Stepwise mutation of a minibinder against a YceI-like protein

The target is a lipid/polyisoprenoid-binding YceI-like domain-containing protein from Legionellales, or possibly one domain of it.

Target sequence: MIDLNRIKRTVASGFLVLTPLLSEAAVPQWQIVPNESQLTFTATQNGAPVTGQFKTFTGDIRVDPNDLKNSSIDIIVDINSISASYSELKDTLINPEWFNVKMFPKAEFKSNQIEKTGDKSYQAKGTLTIRDKSEPVTLIFTSEQPDANKGIVVGTTTVKRTQFGVGQGQWSSTKEIKDDVTINFKVVGVKK

Starting minibinder sequence: SFKALVDALRAETDPAKIRALMDQVRDEIEAWQAAGGDAGSSDGELIKSVQPLRFKLYKYDKAQ

The predicted pose of the binder on its target:
């Protein structure tokens, strides 16, 4: 509750006035630990999985599990950091009909509402921007805190690639490459 | 067979023949999906093994 040890000092005038100083704790900021964190995607090509990852992403992460209303997440993904299981995929993904990385080098998720959904379970509603398209998405994740200064989040979301203009022209048919793309993430953060 | 078609596709170096084989592979994949194909099966692994060639052919077609 309130830490009464922080009661401010009073000027003496033969009359003591105690004014309680209520201190609202700042929402903790978290630094992503890149080598312990991962952001992957899985698409379906002709009924079989196609996978890749983004090696570089950063965040402005302000999360207090006890004050979710004042918590926020803003993640920036460097699209140029794509790593894929084969080079033909990477070469295709950077092109104008796909991510068009020359024009749109970054993607962003920005939260607008973070909610607890169960024991250690959460969701974050927000806006995902890829290319010039912004769409609402919900991240579903679990959280562990192995110590006071370290948090681990594991989660997923599914997006429809065509809503972002990812895979145009002959690629816009969702029969060969399905519209649904699963994004999986593990984010390890340390308190700043 | 599907395996024989995939093996022929992997061995081919002529772009026109690669395209014709890819069209046949696509037809077989479509039939396999309609029959409830399992991505974890041996046929699913064969499909995964030729996924890169689809994007390689796209690059060739753009260069024409």
């Amino acid at each position: 509750m309130i830490d009464l040890n922080r009661i401010k000092r009073t000027v003496a005038s033969g009359f003591l006035v105690l004014t309680p100083l209520l201190s609202e704790a700042a929402v903790p900021q978290w630094q992503i630990v890149p080598n312990e964190s991962q952001l992957t995607f899985t698409a379906t090509q002709n009924g079989a999985p196609v996978t890749g990852q983004f090696k570089t992403f950063t965040g402005d992460i302000r999360v207090d599990p006890n004050d979710l209303k004042n918590s926020s997440i803003d993640i920036i993904v460097d699209i140029n950091s794509i790593s894929a299981s084969y080079s033909e995929l990477k070469d295709t993904l950077i092109n104008p009909e796909w991510f068009n990385v020359k024009m749109f080098p970054k993607a962003e998720f920005k939260s607008n509402q973070i909610e607890k959904t169960g024991d250690k379970s959460y969701q974050a509603k927000g806006t995902l921007t890829i290319r010039d398209k912004s769409e609402p998405v919900t991240l579903i994740f679990t959280s562990e805190q192995p110590d006071a200064n370290k948090g681990i989040v594991v989660g997923t979301t599914t997006v429809k690639r065509t809503q972002f203009g990812v895979g145009q022209g002959q690629w816009s048919s969702t029969k060969e490459i399905k519209d649904d793309v699963t994004i999986n993430f593990k984010v390890v953060g340390v308190k700043k | 067979s599907f395996k024989a078609l995939v093996d022929a596709l992997r061995a081919e170096t002529d772009p026109a023949k690669i395209r014709a084989l890819m069209d046949q592979v696509r037809d077989e994949i479509e039939a396999w999906q309609a029959a409830g194909g399992d991505a974890g099966s041996s046929d699913g692994e064969l499909i995964k093994s030729v996924q890169p060639l689809r994007f390689k052919l796209y690059k060739y077609d753009k260069a024409q």

Every structure here is predicted, and every binding outcome is inferred from those predictions rather than measured.

The first variant carries K59P in helix 3 of the binder, where the lysine only grazes target D91. The mutation seems to hurt predicted binding, and the starting design remains the incumbent. No reliable pose emerges, but proline lacks a backbone amide hydrogen and probably disturbs the helix.

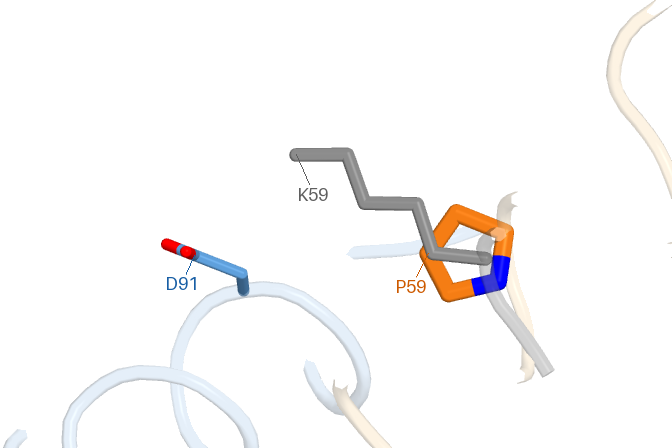
K59P near target D91, with the old side chain in gray, the new one in orange and target residues in blue. Each close-up shows one of several predicted models, with close polar atoms joined by dashes; some don't hold up in repeat predictions, and the text doesn't count them.

R54W replaces a helix 3 arginine that hydrogen-bonds to target Q170, lies against target W171 and E176, and forms a salt bridge with the latter. The expected effect is that binding gets much weaker. The variant cannot be placed with confidence, and one possible reason is that the bulky, rigid indole does not fit where a flexible chain does.

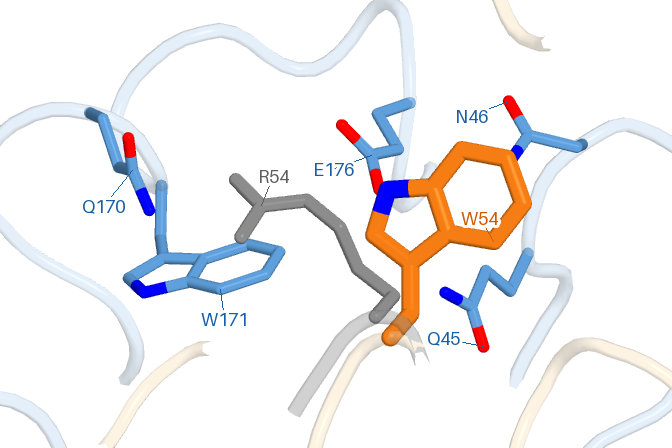
R54W with target Q45, N46, Q170, W171 and E176.

Q33R alters a helix 2 glutamine that rests against target N46. The computed verdict is essentially unchanged binding, and the mutation is not kept. The arginine hydrogen-bonds to the backbone of target K175, while binder Q51 loses its backbone hydrogen bond to target Q45, so gain and loss may cancel.

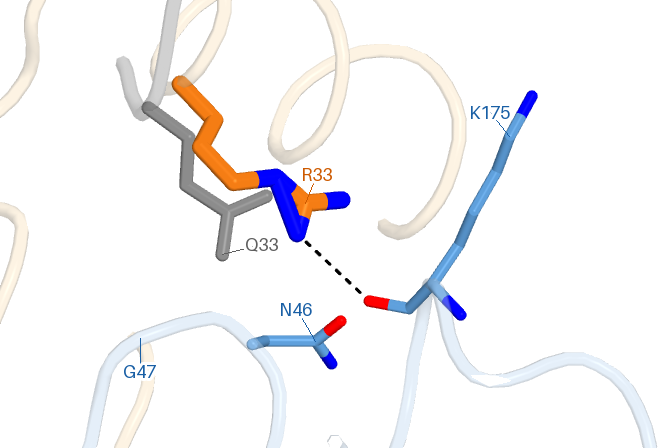
Q33R with target N46, G47 and K175.

K56M changes a helix 3 lysine in marginal contact with target E88. It yields a binder predicted to grip the target more firmly, and this becomes the incumbent. The methionine contacts E88 just as lightly, so the contacts do not explain the gain.

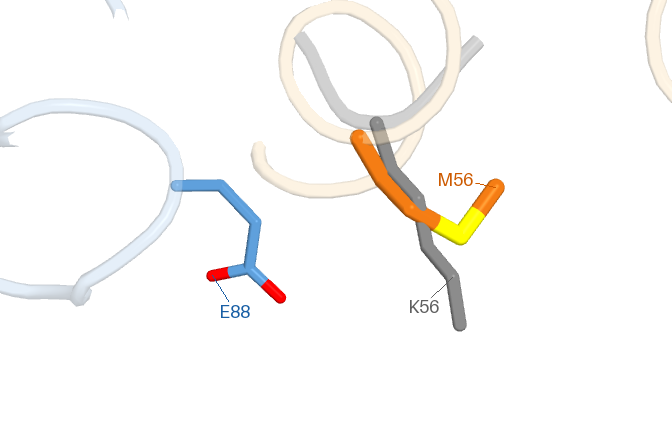
K56M beside target E88.

P52V removes a helix 3 proline that sits against target Y86 and E88. The mutation seems to help modelled binding and is carried forward with K56M. The valine retains only the contact with Y86. Elsewhere, binder R10 gains a salt bridge to target E88, binder W32 meets target N46, and binder I47 meets target A48, while binder I29 leaves target N46 and binder K48 leaves target A48 and P49. Valine plausibly allows a more regular helix while still presenting a nonpolar surface to the tyrosine ring.

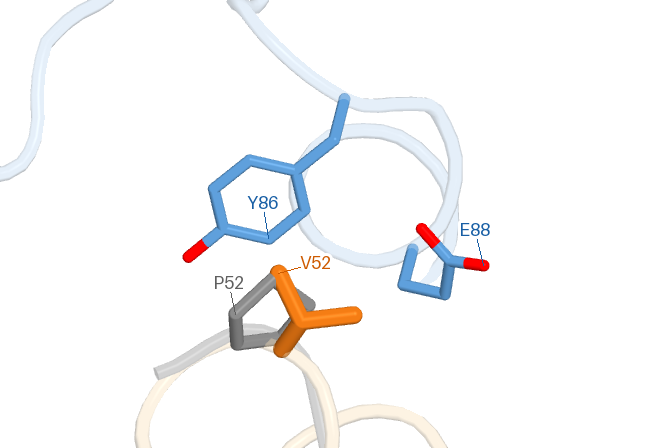
P52V with target Y86 and E88.

K59P is next applied to this incumbent, in which the lysine forms a salt bridge with target D91. The likely effect is that predicted binding gets much weaker, and the variant is dropped. The proline makes no lasting contact, and packing is lost between binder W32 and target N46 and between binder Y58 and target T92. A distorted helix probably compounds the loss of the charge pair.

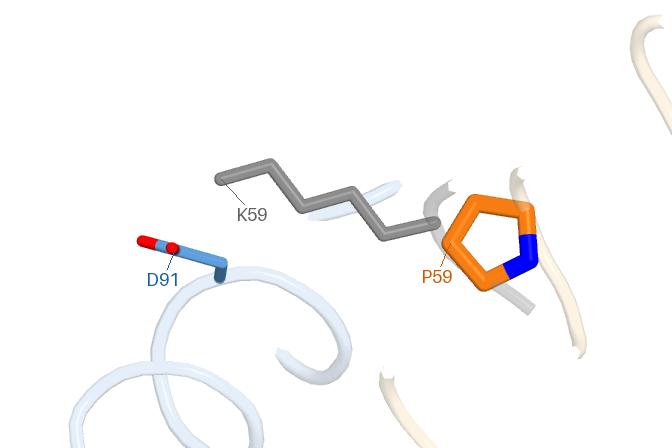
K59P in the updated binder, with target D91.

K17N affects a helix 2 lysine with no persistent contact with the target. The verdict from the prediction is roughly unchanged binding, so the incumbent stands. The asparagine is equally unengaged, as expected of a position outside the interface.

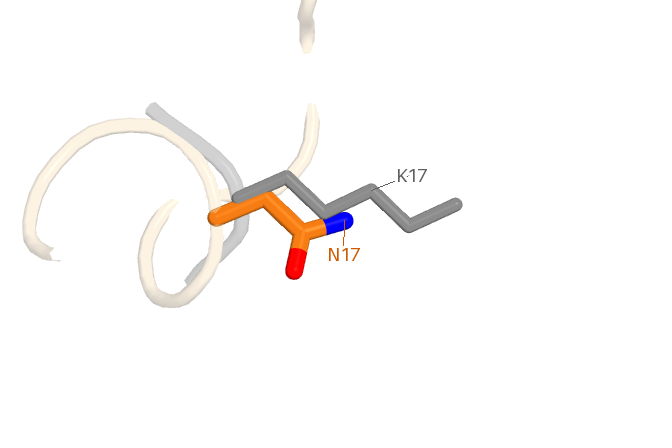
K17N, with no target residue near enough to draw.

Q51T shortens a helix 3 glutamine that lies against target Q45 and hydrogen-bonds to the backbone of target Q45 and A48. The resulting binder is predicted to grip far less firmly than the incumbent. The threonine still touches Q45 but makes neither hydrogen bond, and binder F55 loses contact with target I177. A new salt bridge from binder K62 to target E97 does not compensate. Threonine is polar too, but apparently lacks the reach to engage the backbone of the target's strands.

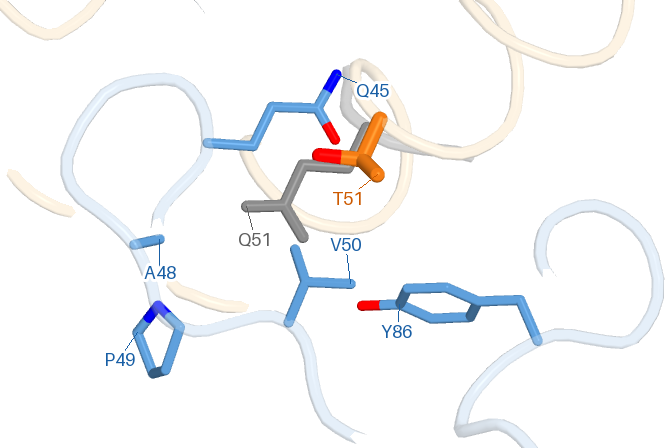
Q51T with target Q45, A48, P49, V50 and Y86.

Q33R recurs in a setting where the glutamine only brushes target E176. It seems not to matter for predicted binding and is left out. The arginine does form a salt bridge with E176, but such a pair may return little more than it costs to desolvate and order the side chains.

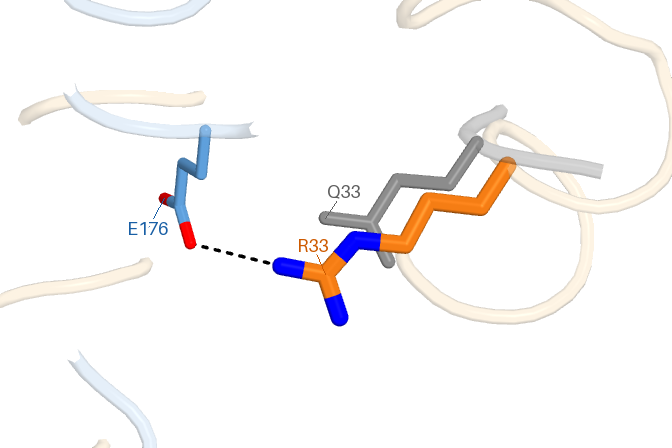
Q33R beside target E176.

G44E introduces a charged side chain at a helix 3 glycine that has no regular partner on the target. The expected effect is that binding gets neither appreciably stronger nor weaker, and the glycine stays. The glutamate finds no partner either, and its greater helix propensity brings no evident benefit.

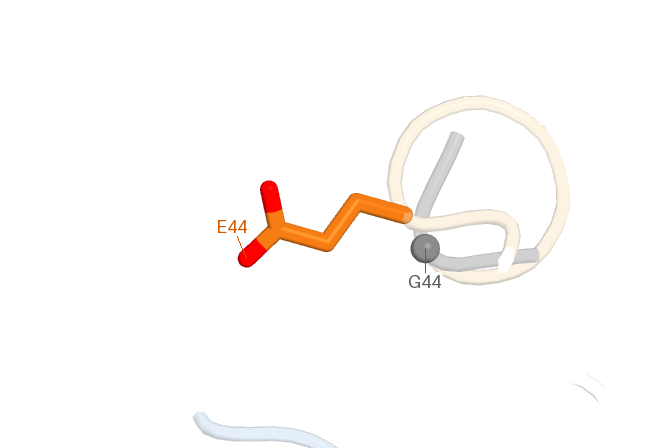
G44E, with no target residue within drawing distance.

K59Y exchanges the lysine paired with target D91 for an aromatic residue. The modelled verdict is reduced binding, so the lysine is retained. The tyrosine settles against target T92 and N95, but the salt bridge is gone. Because tyrosine is much easier than proline for a helix to accommodate, this suggests that the lysine side chain itself contributes.

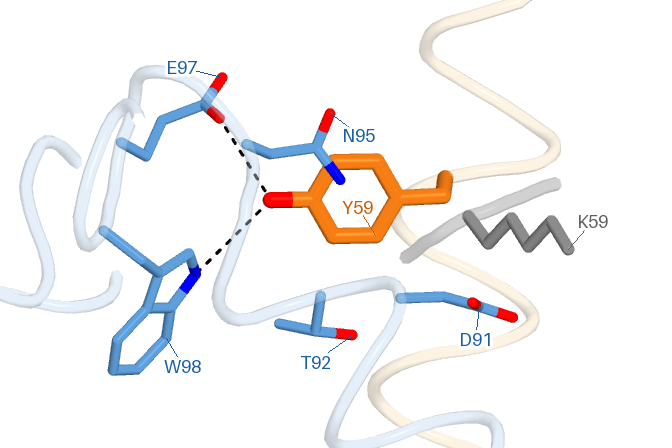
K59Y with target D91, T92, N95, E97 and W98.

F55K replaces a helix 3 phenylalanine nestled among target Q45, Y86, E88, L89, T92, W171 and I177. It yields a binder expected to hold the target far less firmly than the incumbent. No dependable pose is obtained. The ring occupies a largely hydrophobic pocket, which lysine would presumably fill poorly while also burying a charge.

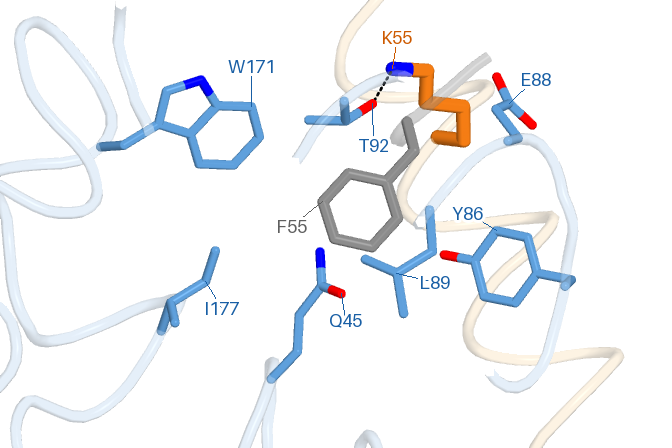
F55K with target Q45, Y86, E88, L89, T92, W171 and I177.

R10M neutralizes the helix 1 arginine that forms a salt bridge with target E88. The mutation seems to hurt computed binding and is not adopted. The methionine has no stable contact with the target, and binder I47 parts from target A48. The charge pair may therefore help to steady this pose.

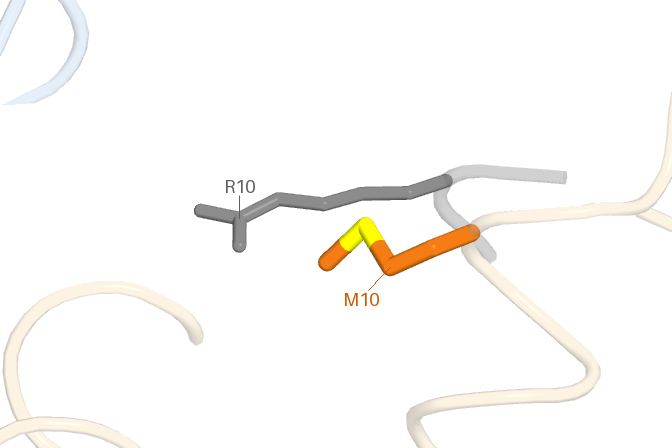
R10M, with the old binder laid onto the new pose and no target residue close enough to draw.

Y58E changes a helix 3 tyrosine that contacts target T92, W98, Q170 and W171 and hydrogen-bonds to target E97. The predicted effect is that binding gets much weaker, leaving the incumbent in place. The glutamate still touches W171 and hydrogen-bonds to Q170, but it brings a negative charge close to E97. Lost aromatic packing and charge repulsion probably outweigh a new salt bridge between binder K62 and target E97.

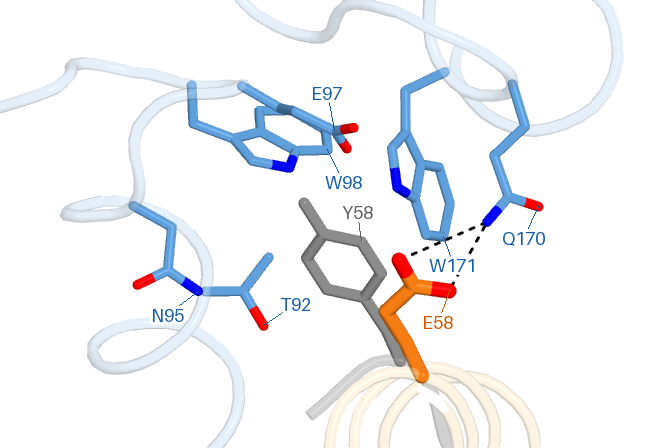
Y58E with target T92, N95, E97, W98, Q170 and W171.

R54E reverses the charge of the arginine that pairs with target E176 and also contacts target Q170 and W171. The computed verdict is reduced binding, and the variant is set aside. The glutamate hydrogen-bonds to target Q45 and N46, binder Q51 regains its backbone hydrogen bond to target Q45, and binder K62 pairs with target E97. However, the new carboxylate lies near that of target E176, and their repulsion plausibly overrides these additions.

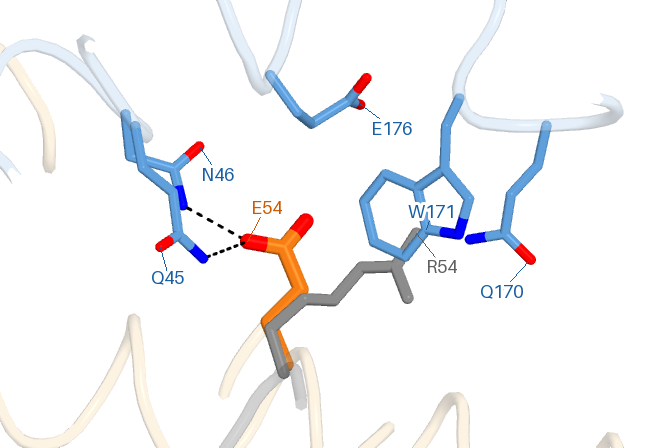
R54E with target Q45, N46, Q170, W171 and E176.

W32Q substitutes glutamine for a helix 2 tryptophan that leans on target N46. This binder is modelled as gripping far less firmly than the incumbent. Its pose is uncertain, and the N46 contact alone hardly explains so large a loss. The tryptophan may also support the binder's own fold.

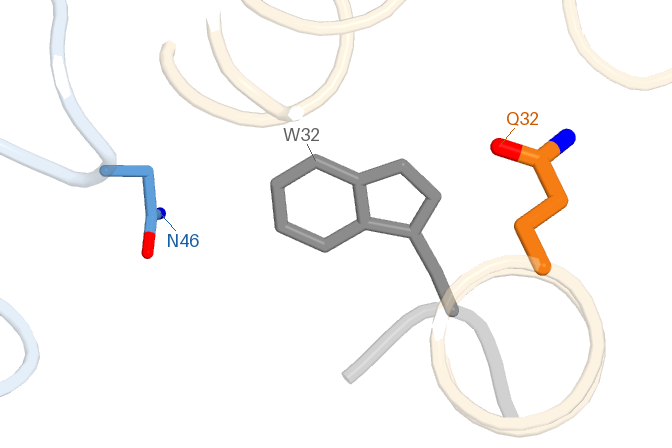
W32Q with target N46, the variant laid onto the earlier design's pose.

V52A trims the helix 3 valine that rests on target Y86. The mutation seems to hurt predicted binding, so the valine remains. Alanine still reaches Y86, but presumably covers less of the ring. Since alanine is the better helix former, the advantage of valine over both it and proline probably involves nonpolar bulk as well as a regular backbone.

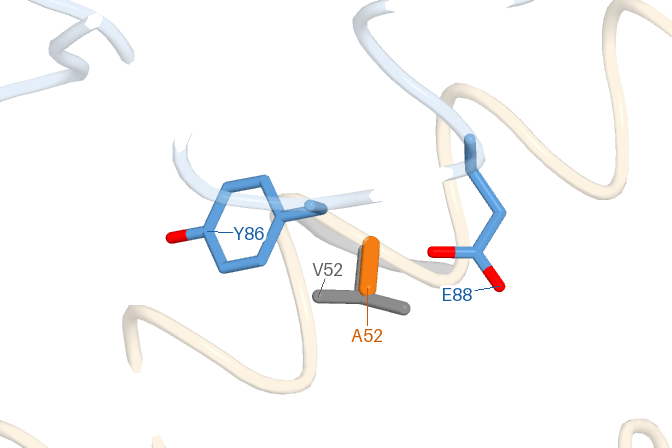
V52A with target Y86 and E88.

R54M puts an uncharged side chain in place of the arginine that hydrogen-bonds to target Q170, lies against target W171 and pairs with target E176. The expected effect is that binding gets stronger, and the variant becomes the incumbent. The pose shifts, with the methionine now against target N46. Binder D23 gains a salt bridge to target K175, and binder R26 both touches and hydrogen-bonds to target N46. Binder R10, W32 and I47 lose their respective contacts with target E88, N46 and A48. Methionine avoids both the rigid bulk of tryptophan and the negative charge of glutamate, and may let the binder seat itself better than arginine does, although its own contact cannot be separated from the wider rearrangement.

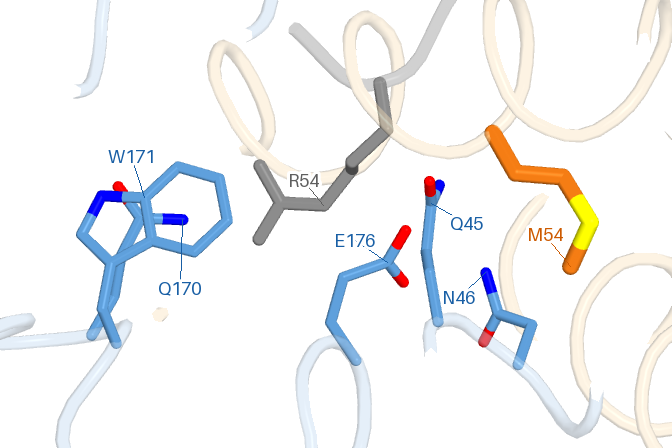
R54M with target Q45, N46, Q170, W171 and E176.

The best design overall is thus P52V+R54M+K56M, which has a confidently modelled interface and is predicted to bind far better than the starting design.

Final sequence: SFKALVDALRAETDPAKIRALMDQVRDEIEAWQAAGGDAGSSDGELIKSVQVLMFMLYKYDKAQ

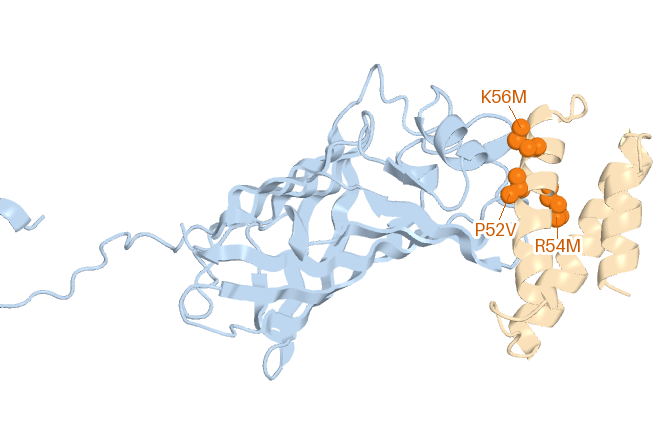
The final complex, with the target in pale blue, the binder in pale orange and the side chains that differ from the start as orange spheres.

Taken together, the predictions favor an interface carried by binder helix 3. They call for a glutamine at position 51, long enough to hydrogen-bond to the backbone of target Q45 and A48. They also favor aromatic residues at positions 55 and 58, with binder F55 in the pocket lined by target Y86, L89, T92, W171 and I177, and binder Y58 against target Q170 and W171. Around these, medium-sized nonpolar side chains are preferred: binder V52 on target Y86, binder M54 on target N46 and binder M56 on target E88. Lysine is the best residue tried at binder position 59, and in the final pose it hydrogen-bonds to target T92 and lies against target W171. Helix 2 adds complementary charges, pairing binder D23 with target K175 and binder R26 with target E176, while binder I29 covers target N46, G47 and A48.

In the binder, the predictions disfavor proline at positions 52 and 59, shorter side chains at 51 and 52, a charge in place of the ring at 55 or 58, and a bulky ring or an acid at 54. They also favor keeping binder R10 and W32, although both are tested only before the pose shifts. An added salt bridge or hydrogen bond does not by itself ensure stronger predicted binding, which appears to depend more on side chains of suitable size and on keeping negative charge away from target E97 and E176.